Mutating a nanobody against a Pseudomonas monooxygenase

A tyrosine on a helix, with leucines and a phenylalanine nearby, marks the site on our target, an antibiotic biosynthesis monooxygenase from the Pseudomonas syringae group. The binder is a 125-residue nanobody. All structures and binding effects here are computed predictions, not laboratory measurements.

Target sequence: MNTQVKPIVLIAVLKARPGKEAALKEALLTLVEPSRSEPGNIEYVLFEKSDEAGTFYMRECFEHQAALDAHVATAHYQQFSAAAGELLATPPQLIFLDQVSH

Starting nanobody: EVQLVESGGGVVQPGRSLRLSCAASGFTISDYSMHWVRQAPGKGLEWIGNINPGGDTNYNPSLKSLVTISRDDSTNTLYLQMNSLRAEDTAIYYCARKPPKNSDSGGPIFYMDSWGKGTLVTVSS

The predicted pose of the binder on its target:
Amino acid sequence: MNTQVKPIVLIAVLKARPGKEAALKEALLTLVEPSRSEPGNIEYVLFEKSDEAGTFYMRECFEHQAALDAHVATAHYQQFSAAAGELLATPPQLIFLDQVSH
Amino acid sequence: EVQLVESGGGVVQPGRSLRLSCAASGFTISDYSMHWVRQAPGKGLEWIGNINPGGDTNYNPSLKSLVTISRDDSTNTLYLQMNSLRAEDTAIYYCARKPPKNSDSGGPIFYMDSWGKGTLVTVSS
Repeated sequence: MNTQVKPIVLIAVLKARPGKEAALKEALLTLVEPSRSEPGNIEYVLFEKSDEAGTFYMRECFEHQAALDAHVATAHYQQFSAAAGELLATPPQLIFLDQVSH
Repeated sequence: EVQLVESGGGVVQPGRSLRLSCAASGFTISDYSMHWVRQAPGKGLEWIGNINPGGDTNYNPSLKSLVTISRDDSTNTLYLQMNSLRAEDTAIYYCARKPPKNSDSGGPIFYMDSWGKGTLVTVSS
């Protein structure tokens, strides 16, 4: 098994500023389809917290670090990143995970 | 465990200077692109600037003349020097780390894998 090709698994937590909930949701939804089309993307799924409108979780999986680096370099990510600072109530939180079940 | 702890915030009079510290543990600060970001009350996040592993710095053009980022590798500490403070500089100030392979591009505030809890700076007469 090639241990140099370890999938990158993370959950990004994003909280909208008051009054920016719909704008953040739309921006995140716009990011989903292009991200899934990236060659190294395995999973890109957006969730909204059931009991807290405006709080979003993005579950992300990439084949390896190079795929994540390519994702950050894309036009669709760069466009989201440029707009997102005005939409967020707090800094985004990235939770990197190791898969323990198969 | 990676931790970032900001300190040095507080109440300061307009026109004064202030230096913020960010104590890093669980990693070597000079291996990463280290960033300062602030958030004024009721506003979005505003990127201040960074220092790369090689020591080069980049700044938000609107703040460039007012701030200086440095680090002390022997104490694993990041610094933000702010001068000529005004009421609009009132904010929570965060330090953040980018992953090593993402040190030089991407958006100013995204893809940081660790954030401090922030230190409040209040500029008030």

Numbering runs sequentially along each chain rather than by an antibody scheme. The nanobody initially meets the target with its framework and its third hypervariable loop, CDR3, where mutations fall unless otherwise noted. Each round mutates the incumbent, the best nanobody so far.

Round 1 tries Asn102Pro/Met112Val, whose original residues graze target Asp69 and Leu94, respectively. Taken together, the mutations appear to disfavor predicted binding. The variant cannot be placed reliably on the target, so contacts offer no explanation.

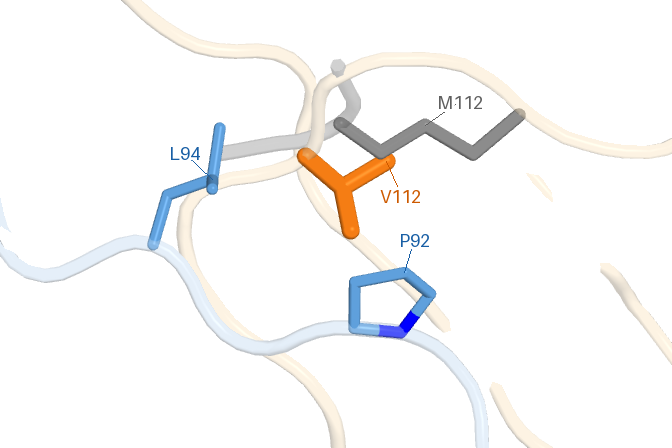
Met112Val near target Pro92 and Leu94, with the old side chain gray, the new one orange and target residues blue. Dashes in these pictures mark polar contacts in a single prediction; the text counts only contacts that most of the models share.

Round 2 makes Phe110Ser/Met112Trp. Binder Phe110 rests against target Leu14, Tyr77, Phe80, Ser81, Ala84, Leu88 and Pro92, while Met112 brushes target Leu94. The likely effect is weaker predicted binding. No dependable arrangement emerges; removing a ring from a largely hydrophobic patch may hurt, as may the added tryptophan.

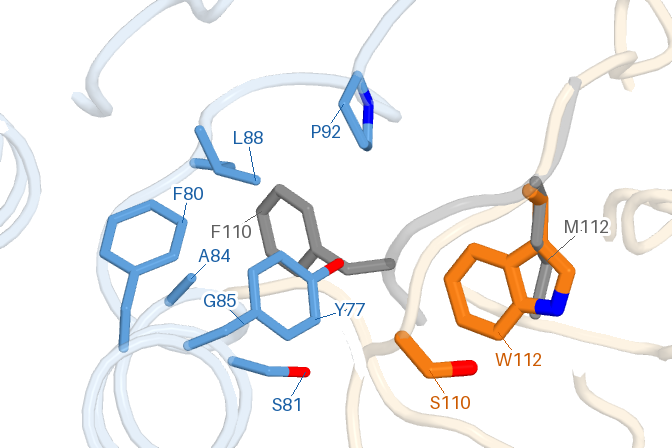
Phe110Ser/Met112Trp overlaid on the earlier pose, near target Tyr77, Phe80 and Leu88.

Round 3, Asn102Lys/Ile109Gln/Met112Lys, replaces residues lightly touching target Asp69, Pro92 and Leu94, respectively. Per the model, it probably impairs recognition. Its placement is uncertain, so blaming the loss of hydrophobic side chains is only a guess.

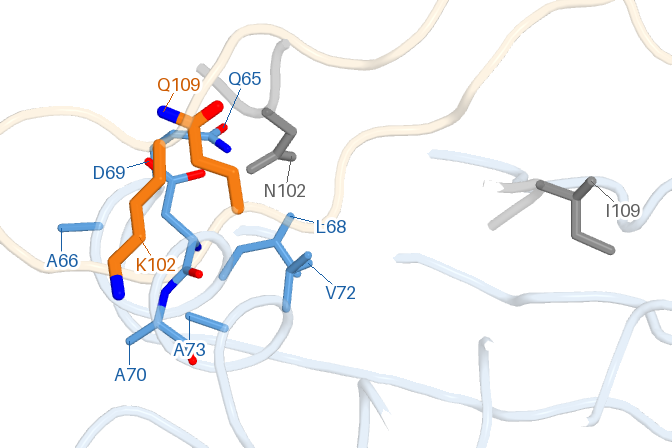
Ile109Gln and Asn102Lys overlaid on the earlier pose, near target Leu68, Asp69 and Val72.

Round 4, Asn102Tyr/Phe110Lys, changes the asparagine beside target Asp69 and the ring on the hydrophobic patch. The model says this weakens the interface, and the starting design remains the incumbent. Again no trustworthy pose results, perhaps because charged lysine is costly to bury.

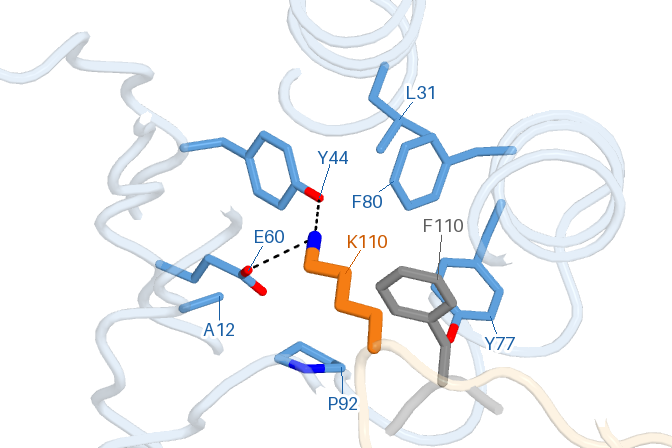
Phe110Lys with target Glu60, Tyr77 and Phe80.

Round 5 tests Pro99Leu/Gly107Ser. The proline has no lasting contact, and the glycine skims target Ser81. Prediction places the pair above the incumbent, so both carry forward. Binder Leu99 now packs against target Phe96, while the serine makes no stable contact. The new hydrophobic packing plausibly helps, though neither mutation is tested alone.

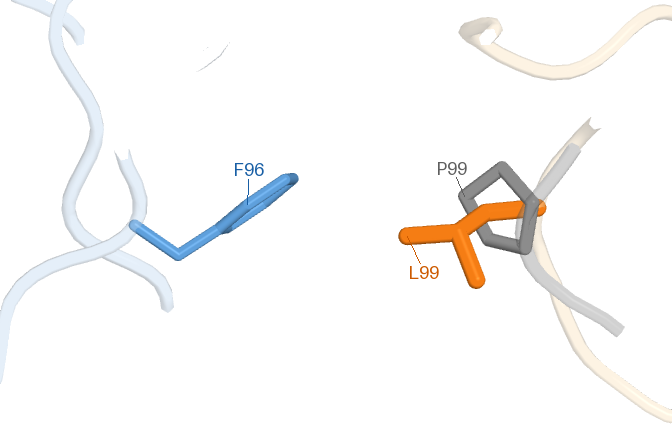
Pro99Leu beside target Phe96.

Round 6 makes Pro108Ser/Tyr111Leu. The proline has no regular partner, whereas binder Tyr111 hydrogen-bonds to target Glu60 and His71 and packs among target Leu68, Val72, Tyr77 and Leu94. Predicted binding is about as strong as in the incumbent, which stays. The leucine keeps only target Val72, but the serine hydrogen-bonds to target Tyr77 and Ser81, possibly compensating.

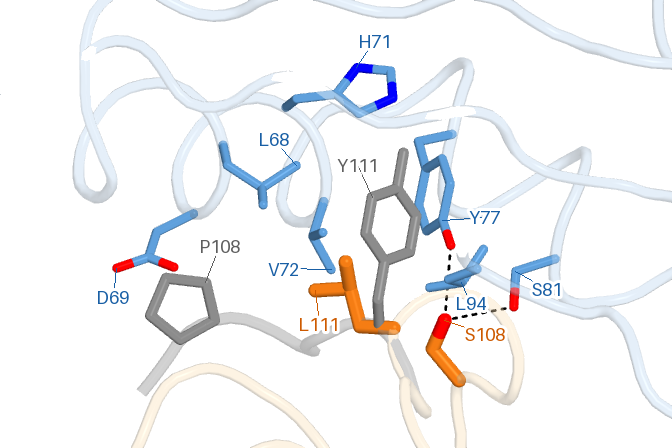
Tyr111Leu and Pro108Ser with target Val72, Tyr77 and Ser81.

Round 7 tries Phe110Leu/Tyr111Phe. In this incumbent, binder Phe110 no longer holds a steady contact, while Tyr111 bonds to target Glu60 and His71. As a pair, the mutations appear to favor predicted binding and are kept. The leucine grazes target Tyr77 and Ser81. The new phenylalanine packs against target Tyr77 and Leu94, its backbone hydrogen-bonding to the former. These sparser contacts do not readily explain the gain.

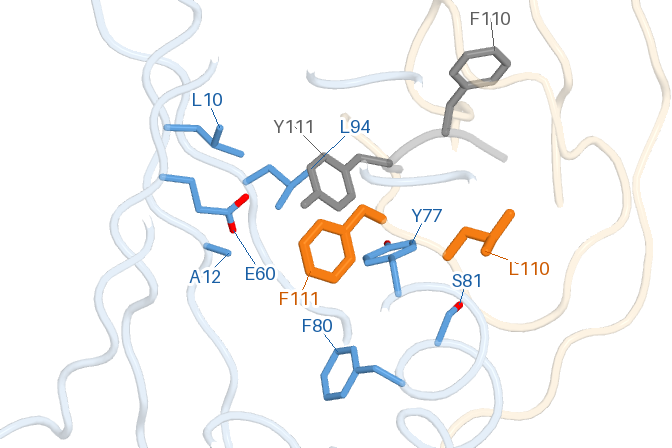
Tyr111Phe and Phe110Leu with target Tyr77, Ser81 and Leu94.

Round 8 is Lys101Gln/Ser107Gly/Leu110Gly. Only the leucine touches the target, lightly, at Tyr77 and Ser81. Binding is expected to get neither stronger nor weaker, and the incumbent stands. The backbone of binder Gly110 bonds to target Ser81, perhaps offsetting lost packing between binder Leu99 and target Phe96.

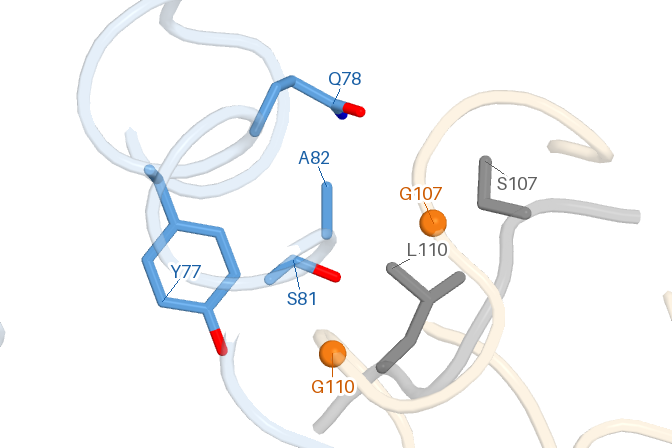
Leu110Gly and Ser107Gly near target Tyr77 and Ser81.

Round 9 makes Pro100Tyr/Ile109Thr. The proline brushes target Gln65 and Asp69, the isoleucine target Ser81 and Gly85. Per the model, recognition is probably unchanged, and neither mutation is kept. The tyrosine leans on target Asp69 and the threonine skims target Ser81, apparently for little net benefit.

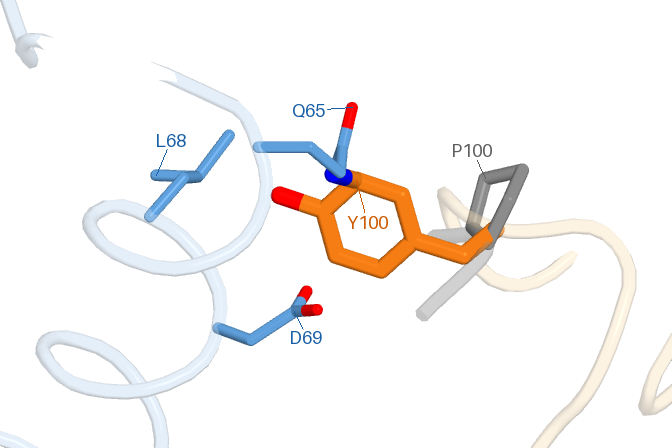
Pro100Tyr with target Gln65, Leu68 and Asp69.

Round 10 tests Pro53Tyr/Phe111Tyr. The proline, in CDR2, has no stable target contact; the phenylalanine lies against target Tyr77 and Leu94. The model says the pair weakens the interface. Binder Tyr111 keeps those contacts and adds target Leu68 and Val72, while binder Tyr53 engages nothing. An unpartnered hydroxyl at 111 or a disturbed CDR2 could be responsible.

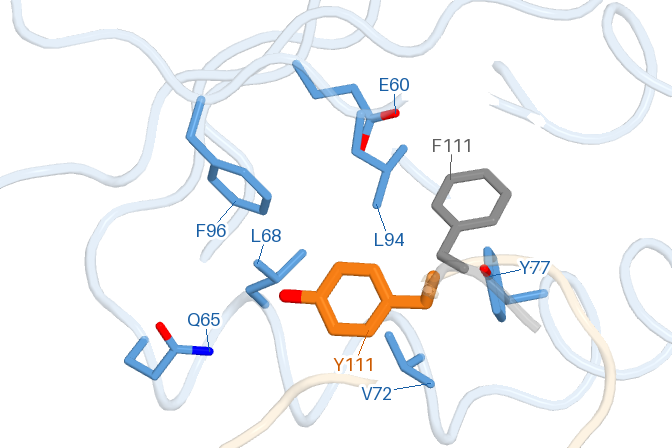
Phe111Tyr among target Leu68, Val72, Tyr77 and Leu94.

Round 11, Lys101Arg/Leu110Gly/Phe111Pro, replaces an unengaged lysine and two residues touching target Tyr77. Prediction puts it far below the incumbent. The nanobody sits differently, and none of the new residues holds a contact. Glycine and proline plausibly remove packing surface and reshape the loop.

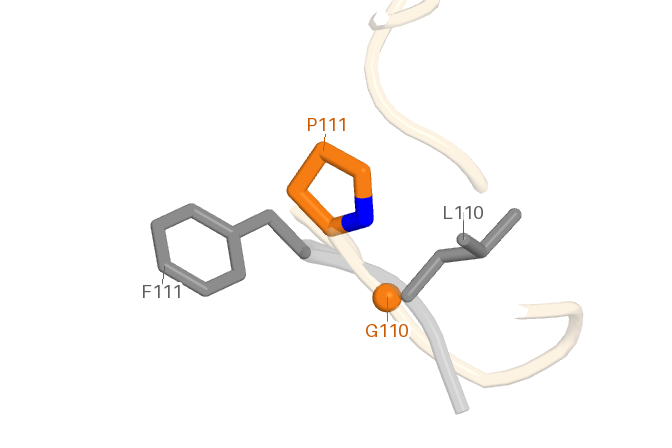
Phe111Pro and Leu110Gly, with the old binder overlaid on the new pose and no target residue close enough to draw.

Round 12 tries Gly54Asp/Lys98Ser/Phe111Tyr. Neither the CDR2 glycine nor the lysine has a lasting contact, while the phenylalanine meets target Tyr77 and Leu94. In this variant, predicted binding is far stronger, and it becomes the incumbent. Binder Tyr111 hydrogen-bonds to target Tyr44, Glu60 and His71, with target Leu10, Leu68, Val72 and Tyr77 also around its ring. Binder Leu99, Pro100 and Ser105 gain contacts with target Gln65, Val72 and Gln78, respectively, although framework bonds to target Leu88 and Pro92 disappear.

Tyrosine suits a hydrophobic pocket containing polar partners, yet the same mutation finds no such partners in round 10. Binder Asp54 and Ser98 make no steady contacts, but either may help seat the loop, so the credit belongs to the combination.

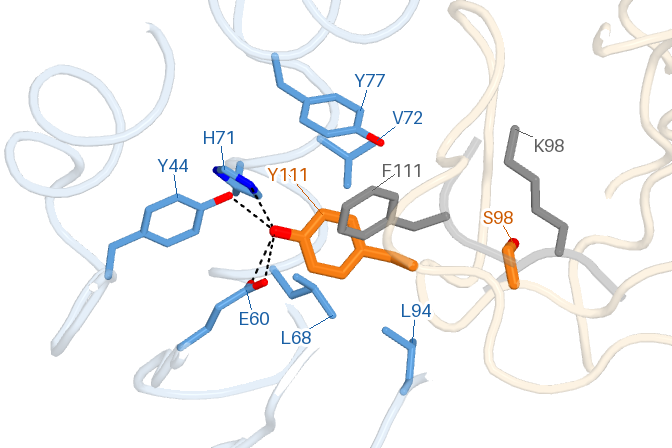
Phe111Tyr and Lys98Ser with target Tyr44, Glu60 and His71.

Round 13 makes Ser107Gly/Leu110Phe. The serine's backbone now bonds to target Ser81, and the leucine packs against target Leu14, Tyr77 and Phe80. Together the mutations appear binding-neutral in prediction and are not kept. The ring additionally reaches target Ser81, Ala84, Leu88 and Pro92, but lost hydrogen bonds from binder positions 105, 107 and 109 may cancel that benefit.

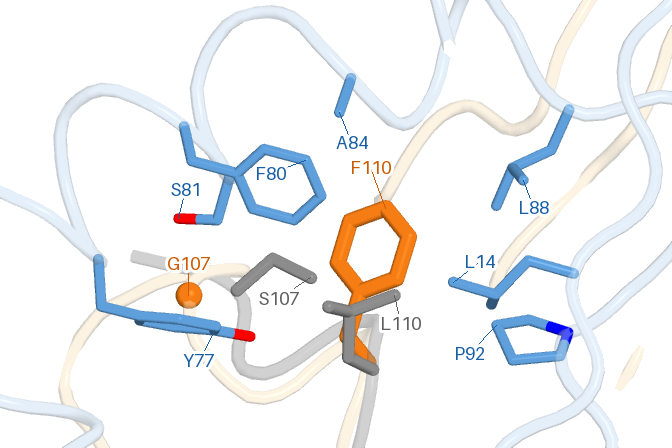
Leu110Phe and Ser107Gly with target Leu14, Tyr77, Phe80 and Leu88.

Round 14 tests Leu99Asp/Lys101Arg. The leucine lies against target Leu68 and Phe96, its backbone bonded to target Gln65; the lysine grazes target Asp69. The expected effect is far weaker binding. The pose shifts, and neither new residue holds a contact. A carboxylate is probably a poor substitute for leucine beside these nonpolar side chains, though the arginine may contribute.

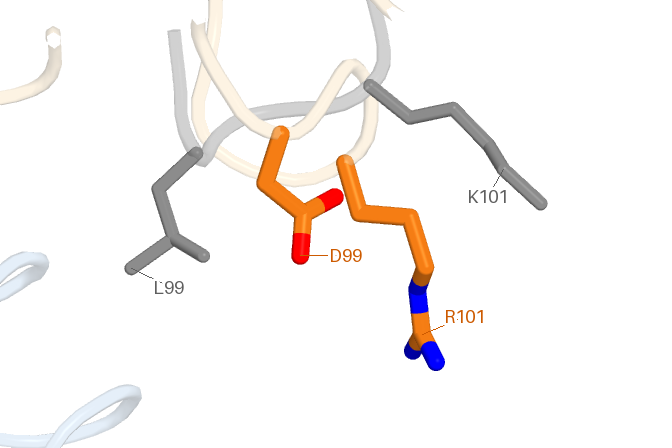
Leu99Asp/Lys101Arg, with the old binder overlaid on the new pose and no target residue within drawing range.

Round 15, Leu99Ala/Pro100Lys/Tyr111Phe, changes that same leucine, the proline on target Val72 and the pocket tyrosine. Per the model, it probably impairs recognition severely. The alanine loses contact, the lysine meets target Asp69, and the phenylalanine lies against target Val72, Tyr77 and Gln78. Losing both the leucine's packing and the hydroxyl's bonds may explain the contrast with round 7, which retains Leu99.

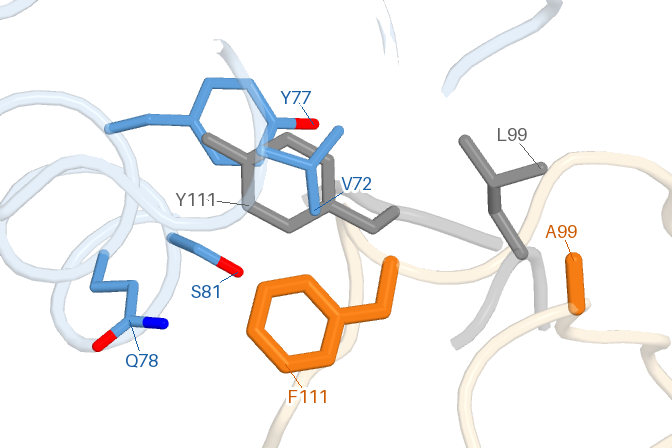
Tyr111Phe and Leu99Ala near target Val72, Tyr77 and Gln78, with the old binder overlaid on the new pose.

Round 16 is Ser105Ala/Pro108Gly/Tyr111Leu. The serine bonds to target Gln78, the proline brushes target Val72 and Tyr77, and the tyrosine fills the pocket. The model says the interface weakens. The leucine retains only target Val72 and Tyr77, the alanine disengages, and binder Leu99 loses its contacts. Unlike the serine of round 6, the glycine merely grazes target Ser81, perhaps leaving these losses uncompensated.

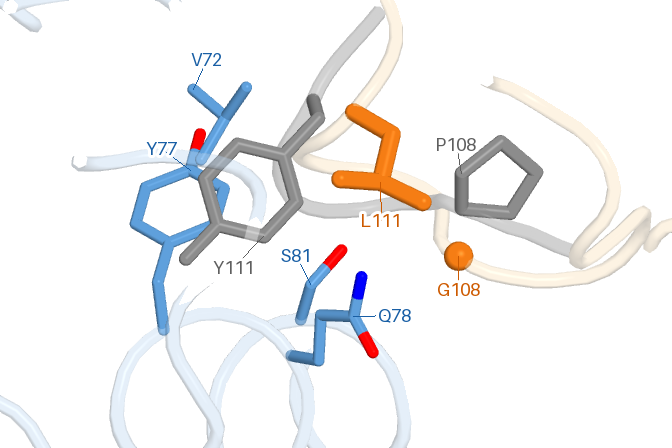
Tyr111Leu and Pro108Gly near target Val72, Tyr77 and Ser81, with the old binder overlaid on the new pose.

Round 17, Ser105Tyr/Tyr111Val, replaces the serine bonded to target Gln78 and the tyrosine bonded to target Tyr44, Glu60 and His71. Prediction ranks it far below the incumbent. All those bonds vanish, and the valine touches only target Val72 and Tyr77. It is presumably too short to fill the pocket.

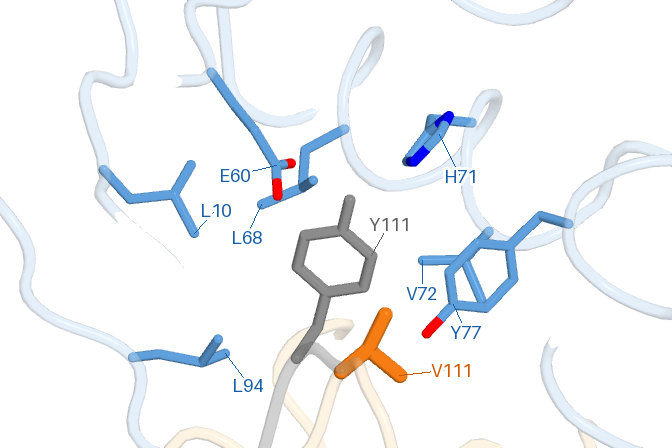
Tyr111Val with target Glu60, His71, Val72 and Tyr77.

Round 18, Ser107Asp/Tyr111Met, alters the serine whose backbone bonds to target Ser81, along with the pocket tyrosine. In this variant, modelled binding is far weaker than in the incumbent. The aspartate finds no partner. Methionine packs against target Leu68, Val72 and Tyr77 without the tyrosine's hydrogen bonds, suggesting that hydrophobic bulk is insufficient in this setting.

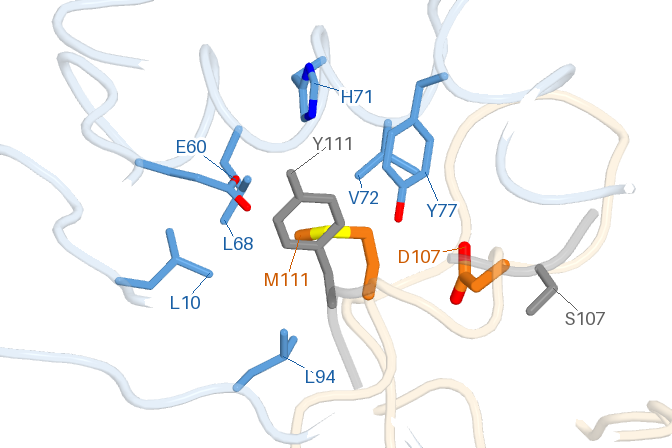
Tyr111Met and Ser107Asp with target Glu60, Leu68, Val72 and Tyr77.

Round 19 makes Pro100Leu/Leu110Tyr. The proline rests on target Val72, and the leucine on target Leu14, Tyr77 and Phe80. Taken together, the mutations appear to favor predicted binding and are kept. Binder Leu100 spans target Asp69 and Val72. Binder Tyr110 retains the earlier packing, reaches target Ala12 and hydrogen-bonds to target Glu60. Its hydroxyl may supply what phenylalanine lacks in round 13, though Leu100 could share the credit.

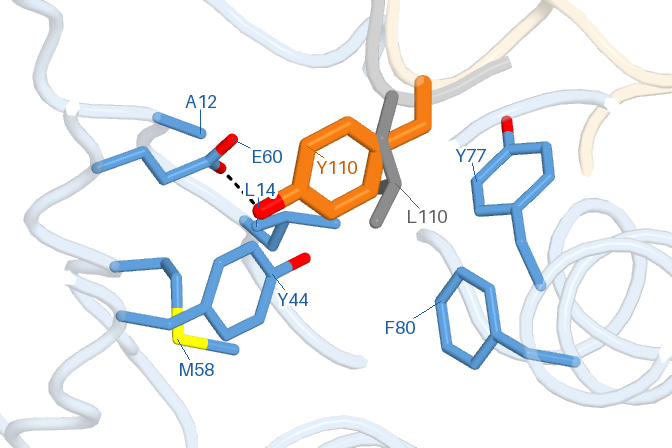
Leu110Tyr with target Ala12, Leu14, Glu60, Tyr77 and Phe80.

This last variant is the best overall, with a confidently modelled interface and predicted binding far better than at the start. It carries Gly54Asp/Lys98Ser/Pro99Leu/Pro100Leu/Gly107Ser/Phe110Tyr, position 111 having returned to its original tyrosine.

Final nanobody: EVQLVESGGGVVQPGRSLRLSCAASGFTISDYSMHWVRQAPGKGLEWIGNINPDGDTNYNPSLKSLVTISRDDSTNTLYLQMNSLRAEDTAIYYCARSLLKNSDSGSPIYYMDSWGKGTLVTVSS

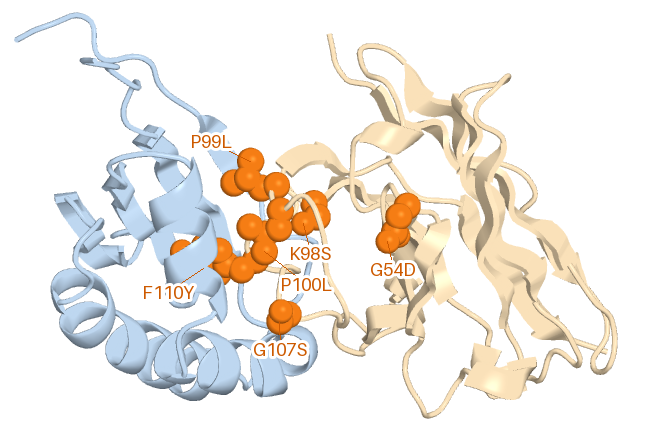
The whole final complex, with the target pale blue, the binder pale orange and side chains that differ from the start as orange spheres.

For this target, the predictions favor tyrosines at binder positions 110 and 111, with both rings against target Tyr77, both hydroxyls reaching target Glu60, and the second also bonding to target His71. They favor leucine at binder 99, against target Leu68 and Phe96, and, less certainly, at 100, over target Val72. The framework completes the interface: binder Leu45, Tyr94 and Trp115 supply nonpolar surface around target Pro91, while binder Gln39 and Gly42 hydrogen-bond to target loops.

Once the pocket tyrosine is seated as in round 12, the predictions disfavor every tested combination that replaces it, or that shrinks or charges Leu99. Early variants with serine or lysine at 110, or with Met112 replaced, also fare worse. Because all mutations come in groups, the safest reading is to keep the accompanying binder Asp54, Ser98 and Ser107, and to offer this target aromatic rings whose hydroxyls can reach its polar partners.